Side-chain changes in a minibinder against a Prevotella amnii DUF4878 protein

A phenylalanine on one of the target's helices lay where both helices of the binder converged, touched by two isoleucines from the first and a leucine from the second. The target was a DUF4878 domain-containing protein from Prevotella amnii, and its partner was a 79-residue minibinder. All structures and binding effects described here came from calculation, not from experiment.

Target sequence: MYRHHKTAFFIAALLLTMLTNCGTNNNKASKYEQEAAKKAQYYYEQLLKGHYTYCIKGEFRSQHLPVSYQKQLKLNLEKFSKARFKDQAKIDSITISNTSALTKDSIVNVYLVLHRANKTKDQIIARMIKYKNRWLML

Starting binder sequence: MKIKSPDVEVIYDGDNITVKVKEPPGKEGKSEKEKEKEKKEIEEILEDIAKEFKDEIKDPEALVILLSFGAMLARLLLK

Here is the predicted structure of the unmutated complex.
């Protein structure tokens, strides 16, 4: 049975409108903050999928590690995740709720919402730093 | 010896490894009791990881990075 309601699209449009009328002089994320937020979302989605290569390459402290160390970290993460989280609650999606820039330190806090399969939501904060023209996790 | 990252502090005391998880920055609305319980759960998991991989990972900074990812995964996947 096709129960297609335009209510979901209408709600999404209202949410976009609400983002534009936040009521403060910092009412929309700059292009700078939006880039940070997209990268944070990407890295956390990869982390959820068990795709650790790009997460490790996107971590600020890993930039100083030899490639062999990064490969070892990937293997360690795969082993740990498999052993510890094999029966974990599923996450349906990760969305961006807000951003804030921290002074002139090239750091952006990205607020991510975890939409869990049990219909609960959690908010986490991804701290992102721009380093050599790339957004990396702190 | 202490090794720190934004989210994780690793303390070496002889053969013992203690891991402390720092509260995330920002205005998360969980109660103090819920935050403390989650923090302790994550710290216990991270200490187990440290024990498992200490001899395999010789660079202390690499171990801290592993534990930082472990903390990220725990926050995503613990309920």
């Amino acid at each position: 049975m096709y129960r297609h309601h335009k209510t979901a699209f209408f709600i999404a449009a209202l949410l976009l409108t609400m983002l534009t009328n936040c009521g403060t002089n910092n009412n929309k994320a700059s292009k700078y903050e939006q880039e940070a937020a997209k990268k944070a979302q990407y890295y956390y989605e990869q982390l959820l999928k068990g795709h650790y290569t790009y997460c490790i390459k996107g971590e600020f402290r890993s930039q100083h590690l030899p490639v062999s160390y990064q490969k070892q970290l990937k293997l360690n993460l795969e082993k740990f995740s498999k052993a510890r989280f094999k029966d974990q609650a599923k996450i349906d999606s990760i969305t961006i709720s807000n951003t804030s820039a921290l002074t002139k330190d090239s750091i952006v806090n990205v607020y991510l919402v975890l939409h869990r399969a049990n219909k609960t939501k959690d908010q986490i904060i991804a701290r992102m730093i721009k380093y050599k023209n790339r957004w990396l996790m702190l | 010896m202490k090794i720190k990252s934004p989210d994780v502090e690793v303390i070496y005391d002889g053969d013992n490894i203690t891991v402390k998880v720092k509260e995330p920055p920002g205005k998360e609305g969980k109660s103090e009791k819920e935050k403390e319980k989650e923090k302790k759960e994550i710290e216990e998991i991270l200490e187990d990881i440290a024990k498992e991989f200490k001899d395999e990972i010789k660079d202390p900074e690499a171990l801290v990075i592993l534990l930082s990812f472990g903390a990220m995964l725990a926050r995503l996947l613990l309920k």

Each round made a change to the reference, meaning the best design up to that point, beginning with the starting binder.

Round 1. The change L66->F enlarged a helix 2 leucine that rested against target N76 and L77. Predicted affinity stayed about the same, and leucine was kept. The ring additionally reached target L73 and F80, but binder E52 lost its salt bridge to target K79 and binder L76 left target L48, so gains and losses may have cancelled.

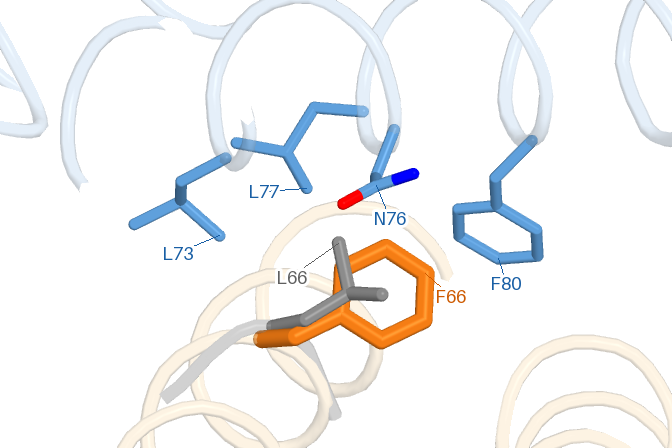
L66->F, with the old side chain in gray, the new one in orange, and target L73, N76, L77 and F80 in blue. Dashes in these pictures mark polar contacts in a single prediction; the text counts only contacts that most of the models share.

Round 2. In helix 1, D48->N neutralized an aspartate that only grazed target R84. The variant ranked lower and was dropped. Asparagine found no lasting partner, and binder L76 slipped off target L48. The acid may have offered a longer-range attraction to the arginine.

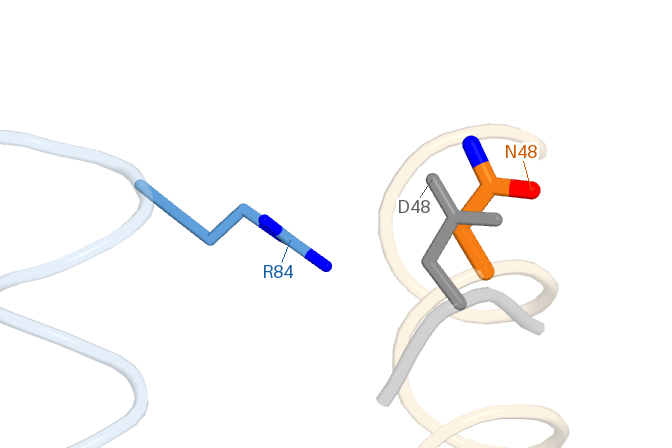
D48->N beside target R84.

Round 3. M72->K replaced a helix 2 methionine that lay against target L47. The modelled interaction got stronger, and this design became the reference. Lysine kept that contact, added target Y44 and M137, and hydrogen-bonded to the backbone of target L138, although binder I45 left target F80. It probably suited this spot because its hydrocarbon stem could pack while its amine reached a polar partner.

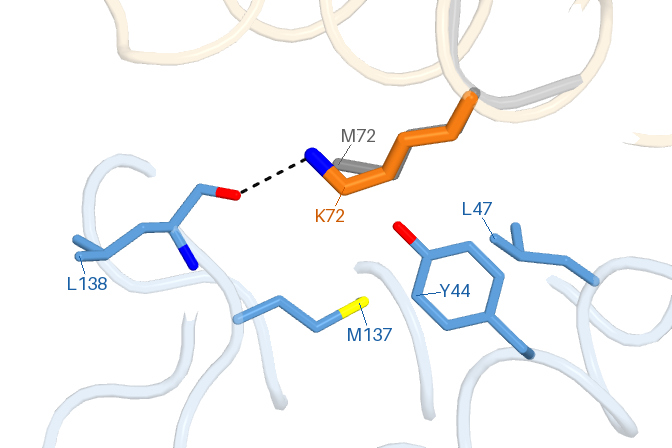
M72->K among target Y44, L47, M137 and L138.

Round 4. Binder L73, in helix 2, sat among target L47, Y52, F80 and F85. Changing it by L73->F brought a predicted loss, so leucine stayed. The ring kept those neighbors and added target S81, but binder K72 lost target L47, suggesting that the extra bulk disturbed nearby packing.

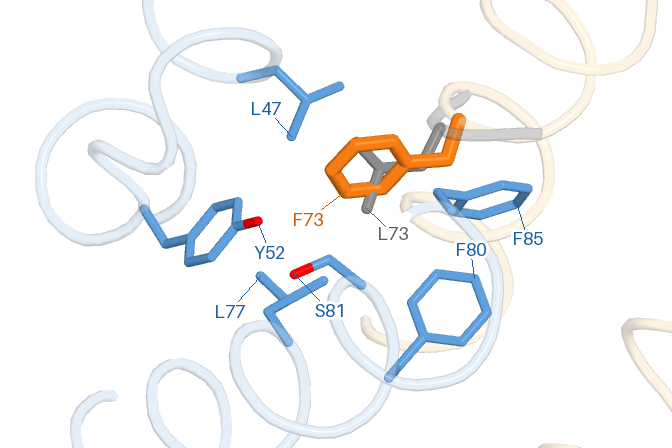
L73->F with target L47, Y52, F80, S81 and F85.

Round 5. I3->L altered a residue in the binder's first strand that just brushed target R61. The ranking hardly moved, and the reference stood. Leucine had no persistent target contact, and the salt bridge from binder E61 to target R61 disappeared at little apparent cost.

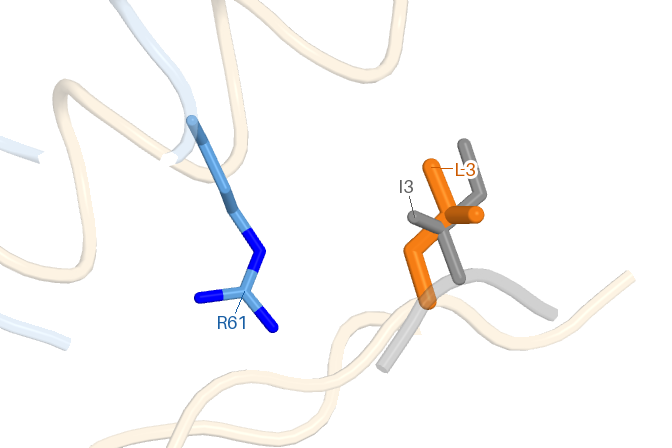
I3->L near target R61.

Round 6. At the end of helix 2, L77->M replaced a leucine that touched target F85 and Q88 and shared a backbone hydrogen bond with target A89. The variant was predicted to bind about as well and was not adopted. Methionine lost the hydrogen bond but kept the packing and reached target L48, perhaps an even trade.

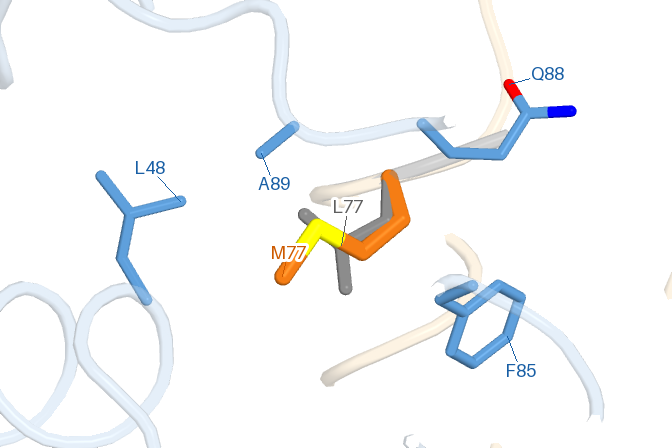
L77->M with target L48, F85, Q88 and A89.

Round 7. K27->H changed a binder loop residue in marginal contact with target Q123. There was no clear predicted gain or loss, and lysine remained. Histidine only skimmed target Q123 and I125, probably too lightly to matter.

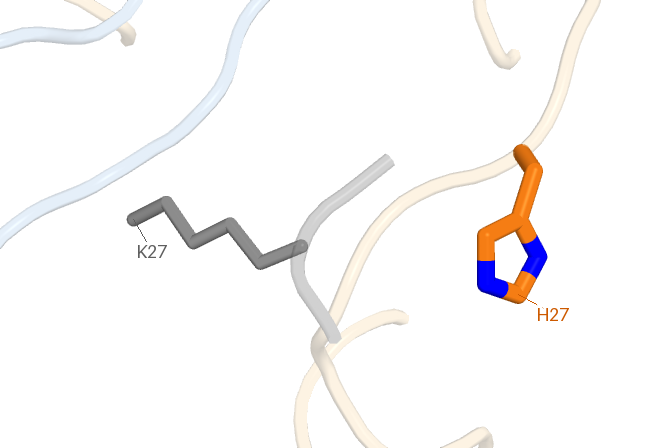
K27->H, with the old binder laid onto the new pose and no target residue near enough to draw.

Round 8. The binder's terminal lysine leaned on target R116, and K79->R preserved its positive charge. The design ranked level with the reference, which was retained. Arginine made only glancing contact with target R116 and D122, while binder G26 gained a backbone hydrogen bond to target Q123 without evident net benefit.

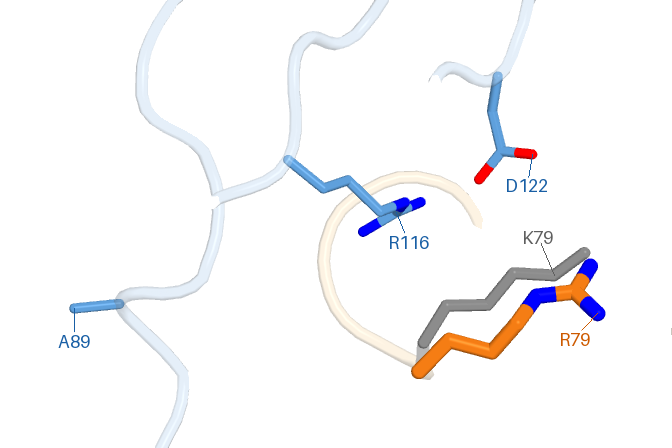
K79->R near target A89, R116 and D122.

Round 9. F69->D put an acid in helix 2 where a ring had contacted target L47, C55, I56, E59, L77 and M137. Predicted affinity was lower, and the change was discarded. Aspartate touched only target E59, a like charge. Helix 1 gained contacts with target F80 and F85, but binder L73 lost target F80. Emptying a largely hydrophobic pocket and adding repulsion probably both contributed.

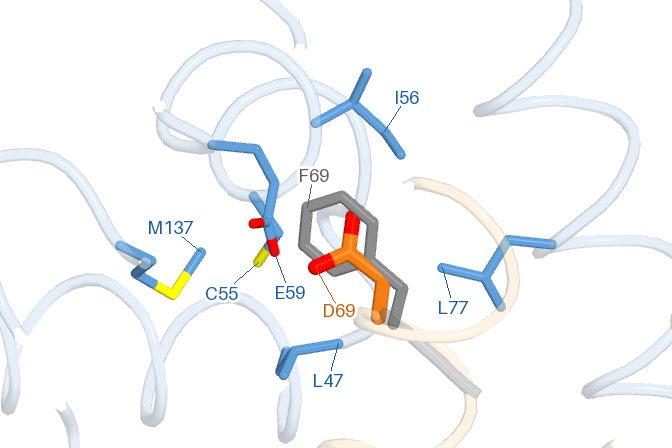
F69->D among target L47, C55, I56, E59, L77 and M137.

Round 10. L76->F enlarged a helix 2 leucine that nestled against target Y44, L47, I91 and L114, with its backbone hydrogen-bonded to target R116. The modelled interaction got weaker, so leucine was kept. Phenylalanine preserved the hydrogen bond but exchanged target Y44 for L48, and binder K72 lost target M137. The pocket seemed better shaped for the smaller, branched side chain.

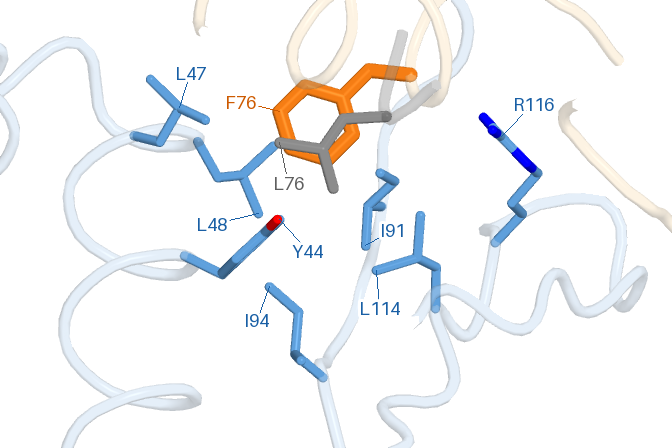
L76->F with target Y44, L47, L48, I91, L114 and R116.

Round 11. L73->Q placed an amide where the binder's leucine met target L47, Y52, F80 and F85. This variant was predicted to bind worse and was set aside. Glutamine hydrogen-bonded to target Y52 and S81 but lost F80, and binder F69 and K72 both lost target L47. The new bonds probably could not repay the lost packing and the cost of stripping water from an amide.

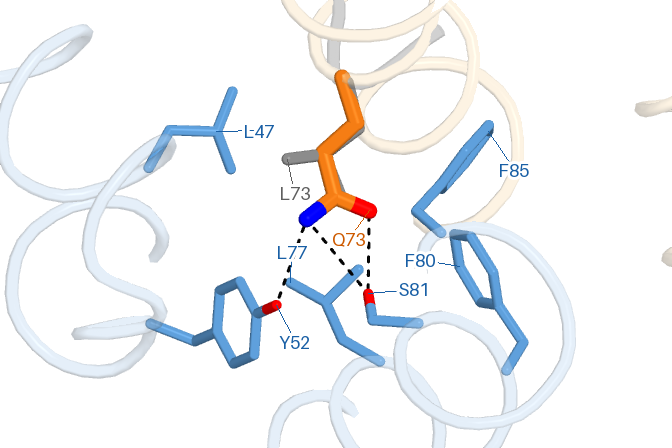
L73->Q with target L47, Y52, F80, S81 and F85.

Round 12. In the loop between the binder's helices, I57->V shortened a side chain resting on target N76. Predicted affinity was essentially unchanged, and the reference stood. Valine scarcely reached that asparagine, which suggested that the contact contributed little.

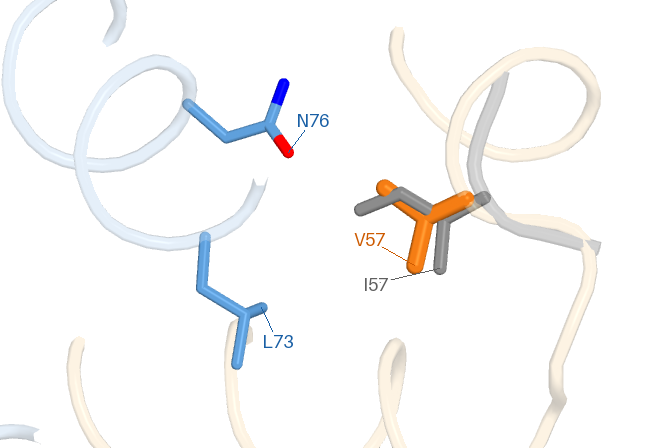
I57->V beside target L73 and N76.

Round 13. In the same loop, D59->P replaced an aspartate lying against target Y69. The result was a predicted loss, and aspartate stayed. Proline still touched the tyrosine, but binder E56 lost its hydrogen bond to target Q72 and binder E61 its salt bridge to target R61. Proline's restricted backbone may have shifted these flanking residues.

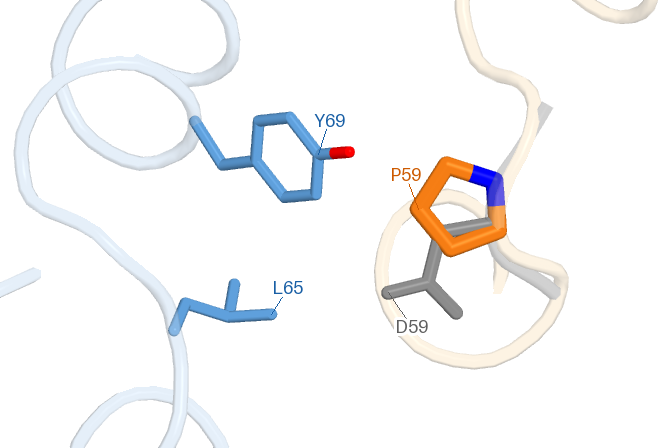
D59->P beside target L65 and Y69.

Round 14. K79->D reversed the charge of the binder's terminal side chain, which touched target R116. The design ranked about the same and was not carried forward. Aspartate formed a salt bridge with that arginine, but an ion pair at a chain end, probably mobile and hydrated, may be worth little.

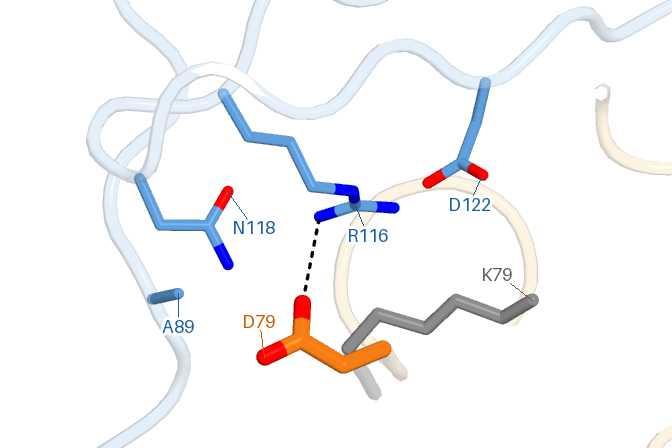
K79->D near target A89, R116, N118 and D122.

Round 15. A74->Q lengthened a small helix 2 residue tucked against target F85. The variant ranked lower, leaving alanine in place. Glutamine still touched the ring, but binder L78 no longer did, so the longer side chain may have crowded out a hydrophobic neighbor.

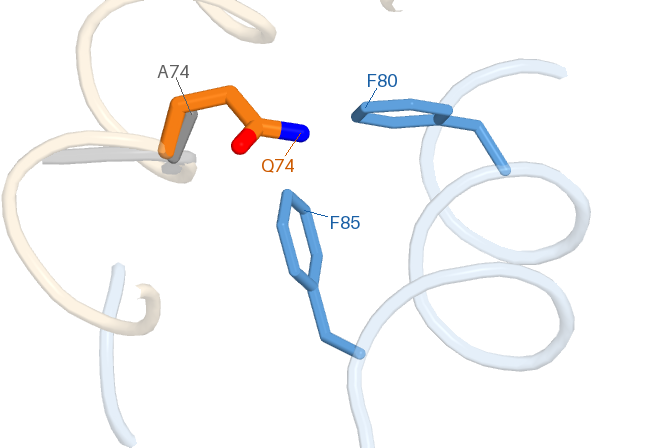
A74->Q beside target F80 and F85.

Round 16. In helix 1, I49->L moved the branch point of a side chain that pressed on target F80. Predicted affinity was higher, and this design, still carrying K72, became the reference. Leucine kept the same partner, binder I45 regained target F80, binder L66 reached target L73, and binder G26 formed a backbone hydrogen bond with target Q123. Binder I57 and L73 lost target N76 and F85, respectively. The new shape may have let the binder settle more favorably overall.

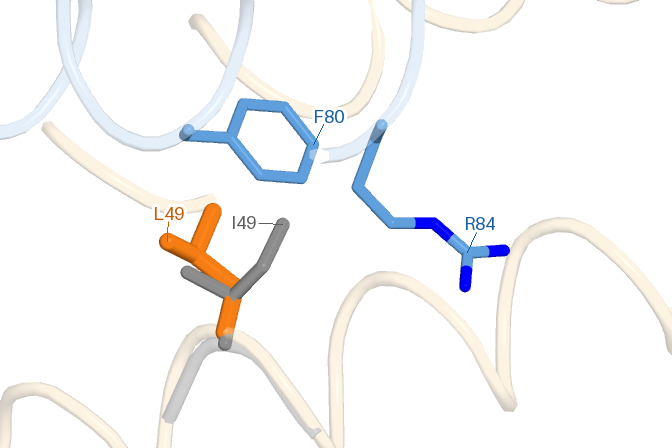
I49->L beside target F80 and R84.

Round 17. L77->A trimmed the binder leucine that contacted target F85 and Q88 and hydrogen-bonded through its backbone to target A89. The modelled interaction weakened, and leucine was retained. Alanine kept both packing partners but lost the hydrogen bond. Binder K30 replaced K27 in pairing with target D122, and binder I45 and L73 reached target F85. Since methionine had lost the same hydrogen bond without penalty, reduced hydrophobic bulk was the likelier cause.

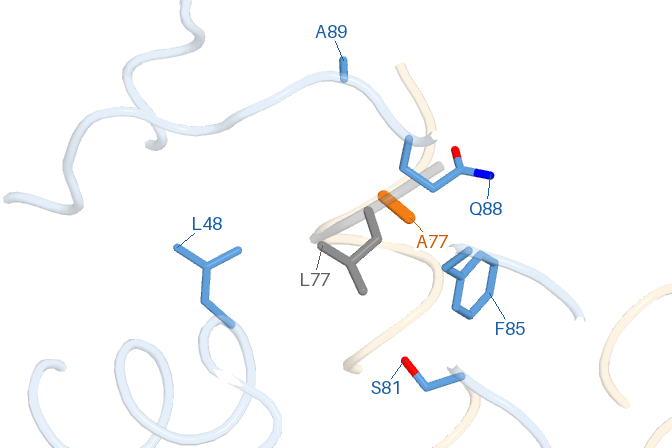
L77->A with target L48, S81, F85, Q88 and A89.

Round 18. K72->W replaced the binder lysine that lay along target Y44, L47 and M137 and bonded to the backbone of target L138. The design was predicted to bind worse, so lysine stayed. Tryptophan kept those packing partners and added target E59, and binder P25 reached target I125. However, the hydrogen bond vanished and binder L73 left target F80. As methionine had also lacked that bond, the lysine's amine probably mattered more than size.

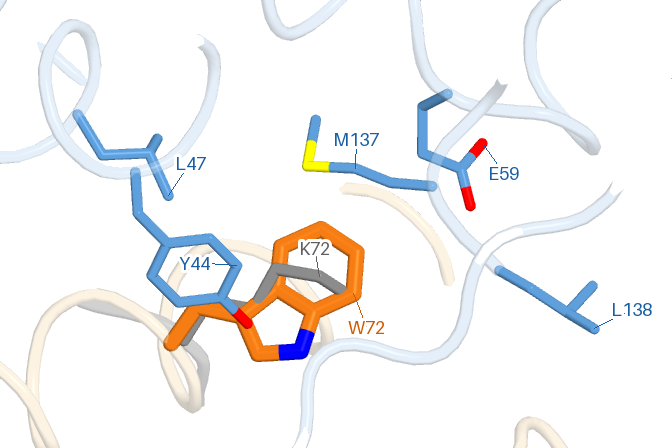
K72->W among target Y44, L47, E59, M137 and L138.

The best design was the reference from round 16, carrying M72->K + I49->L. It ranked far higher than the start, and its interface was predicted with confidence.

Final binder sequence: MKIKSPDVEVIYDGDNITVKVKEPPGKEGKSEKEKEKEKKEIEEILEDLAKEFKDEIKDPEALVILLSFGAKLARLLLK

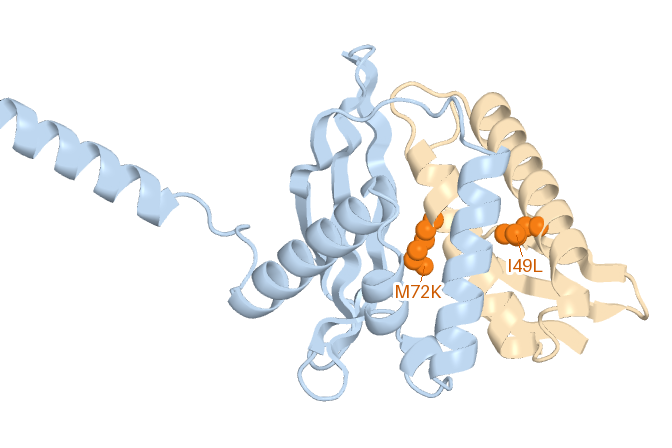
The final complex, with the target in pale blue, the binder in pale orange, and the changed binder side chains L49 and K72 as orange spheres.

Against this target, the predictions favored a closely fitted hydrophobic face on binder helix 2. It offered the aromatic F69 to the pocket around target C55, I56 and M137, leucines at binder positions 73 and 76 near target L47, and leucine or methionine at position 77 against target F85, with a small alanine at 74. At binder position 72 they favored lysine, which could both pack and reach the backbone of target L138. On helix 1, they preferred leucine at 49 against target F80 and aspartate over asparagine at 48.

The predictions argued against phenylalanine at binder positions 73 and 76, tryptophan at 72, an acid at 69, glutamine at 73 or 74, alanine at 77 and proline at 59. They were largely indifferent to the changes tried at binder positions 3, 27, 57, 66 and 79.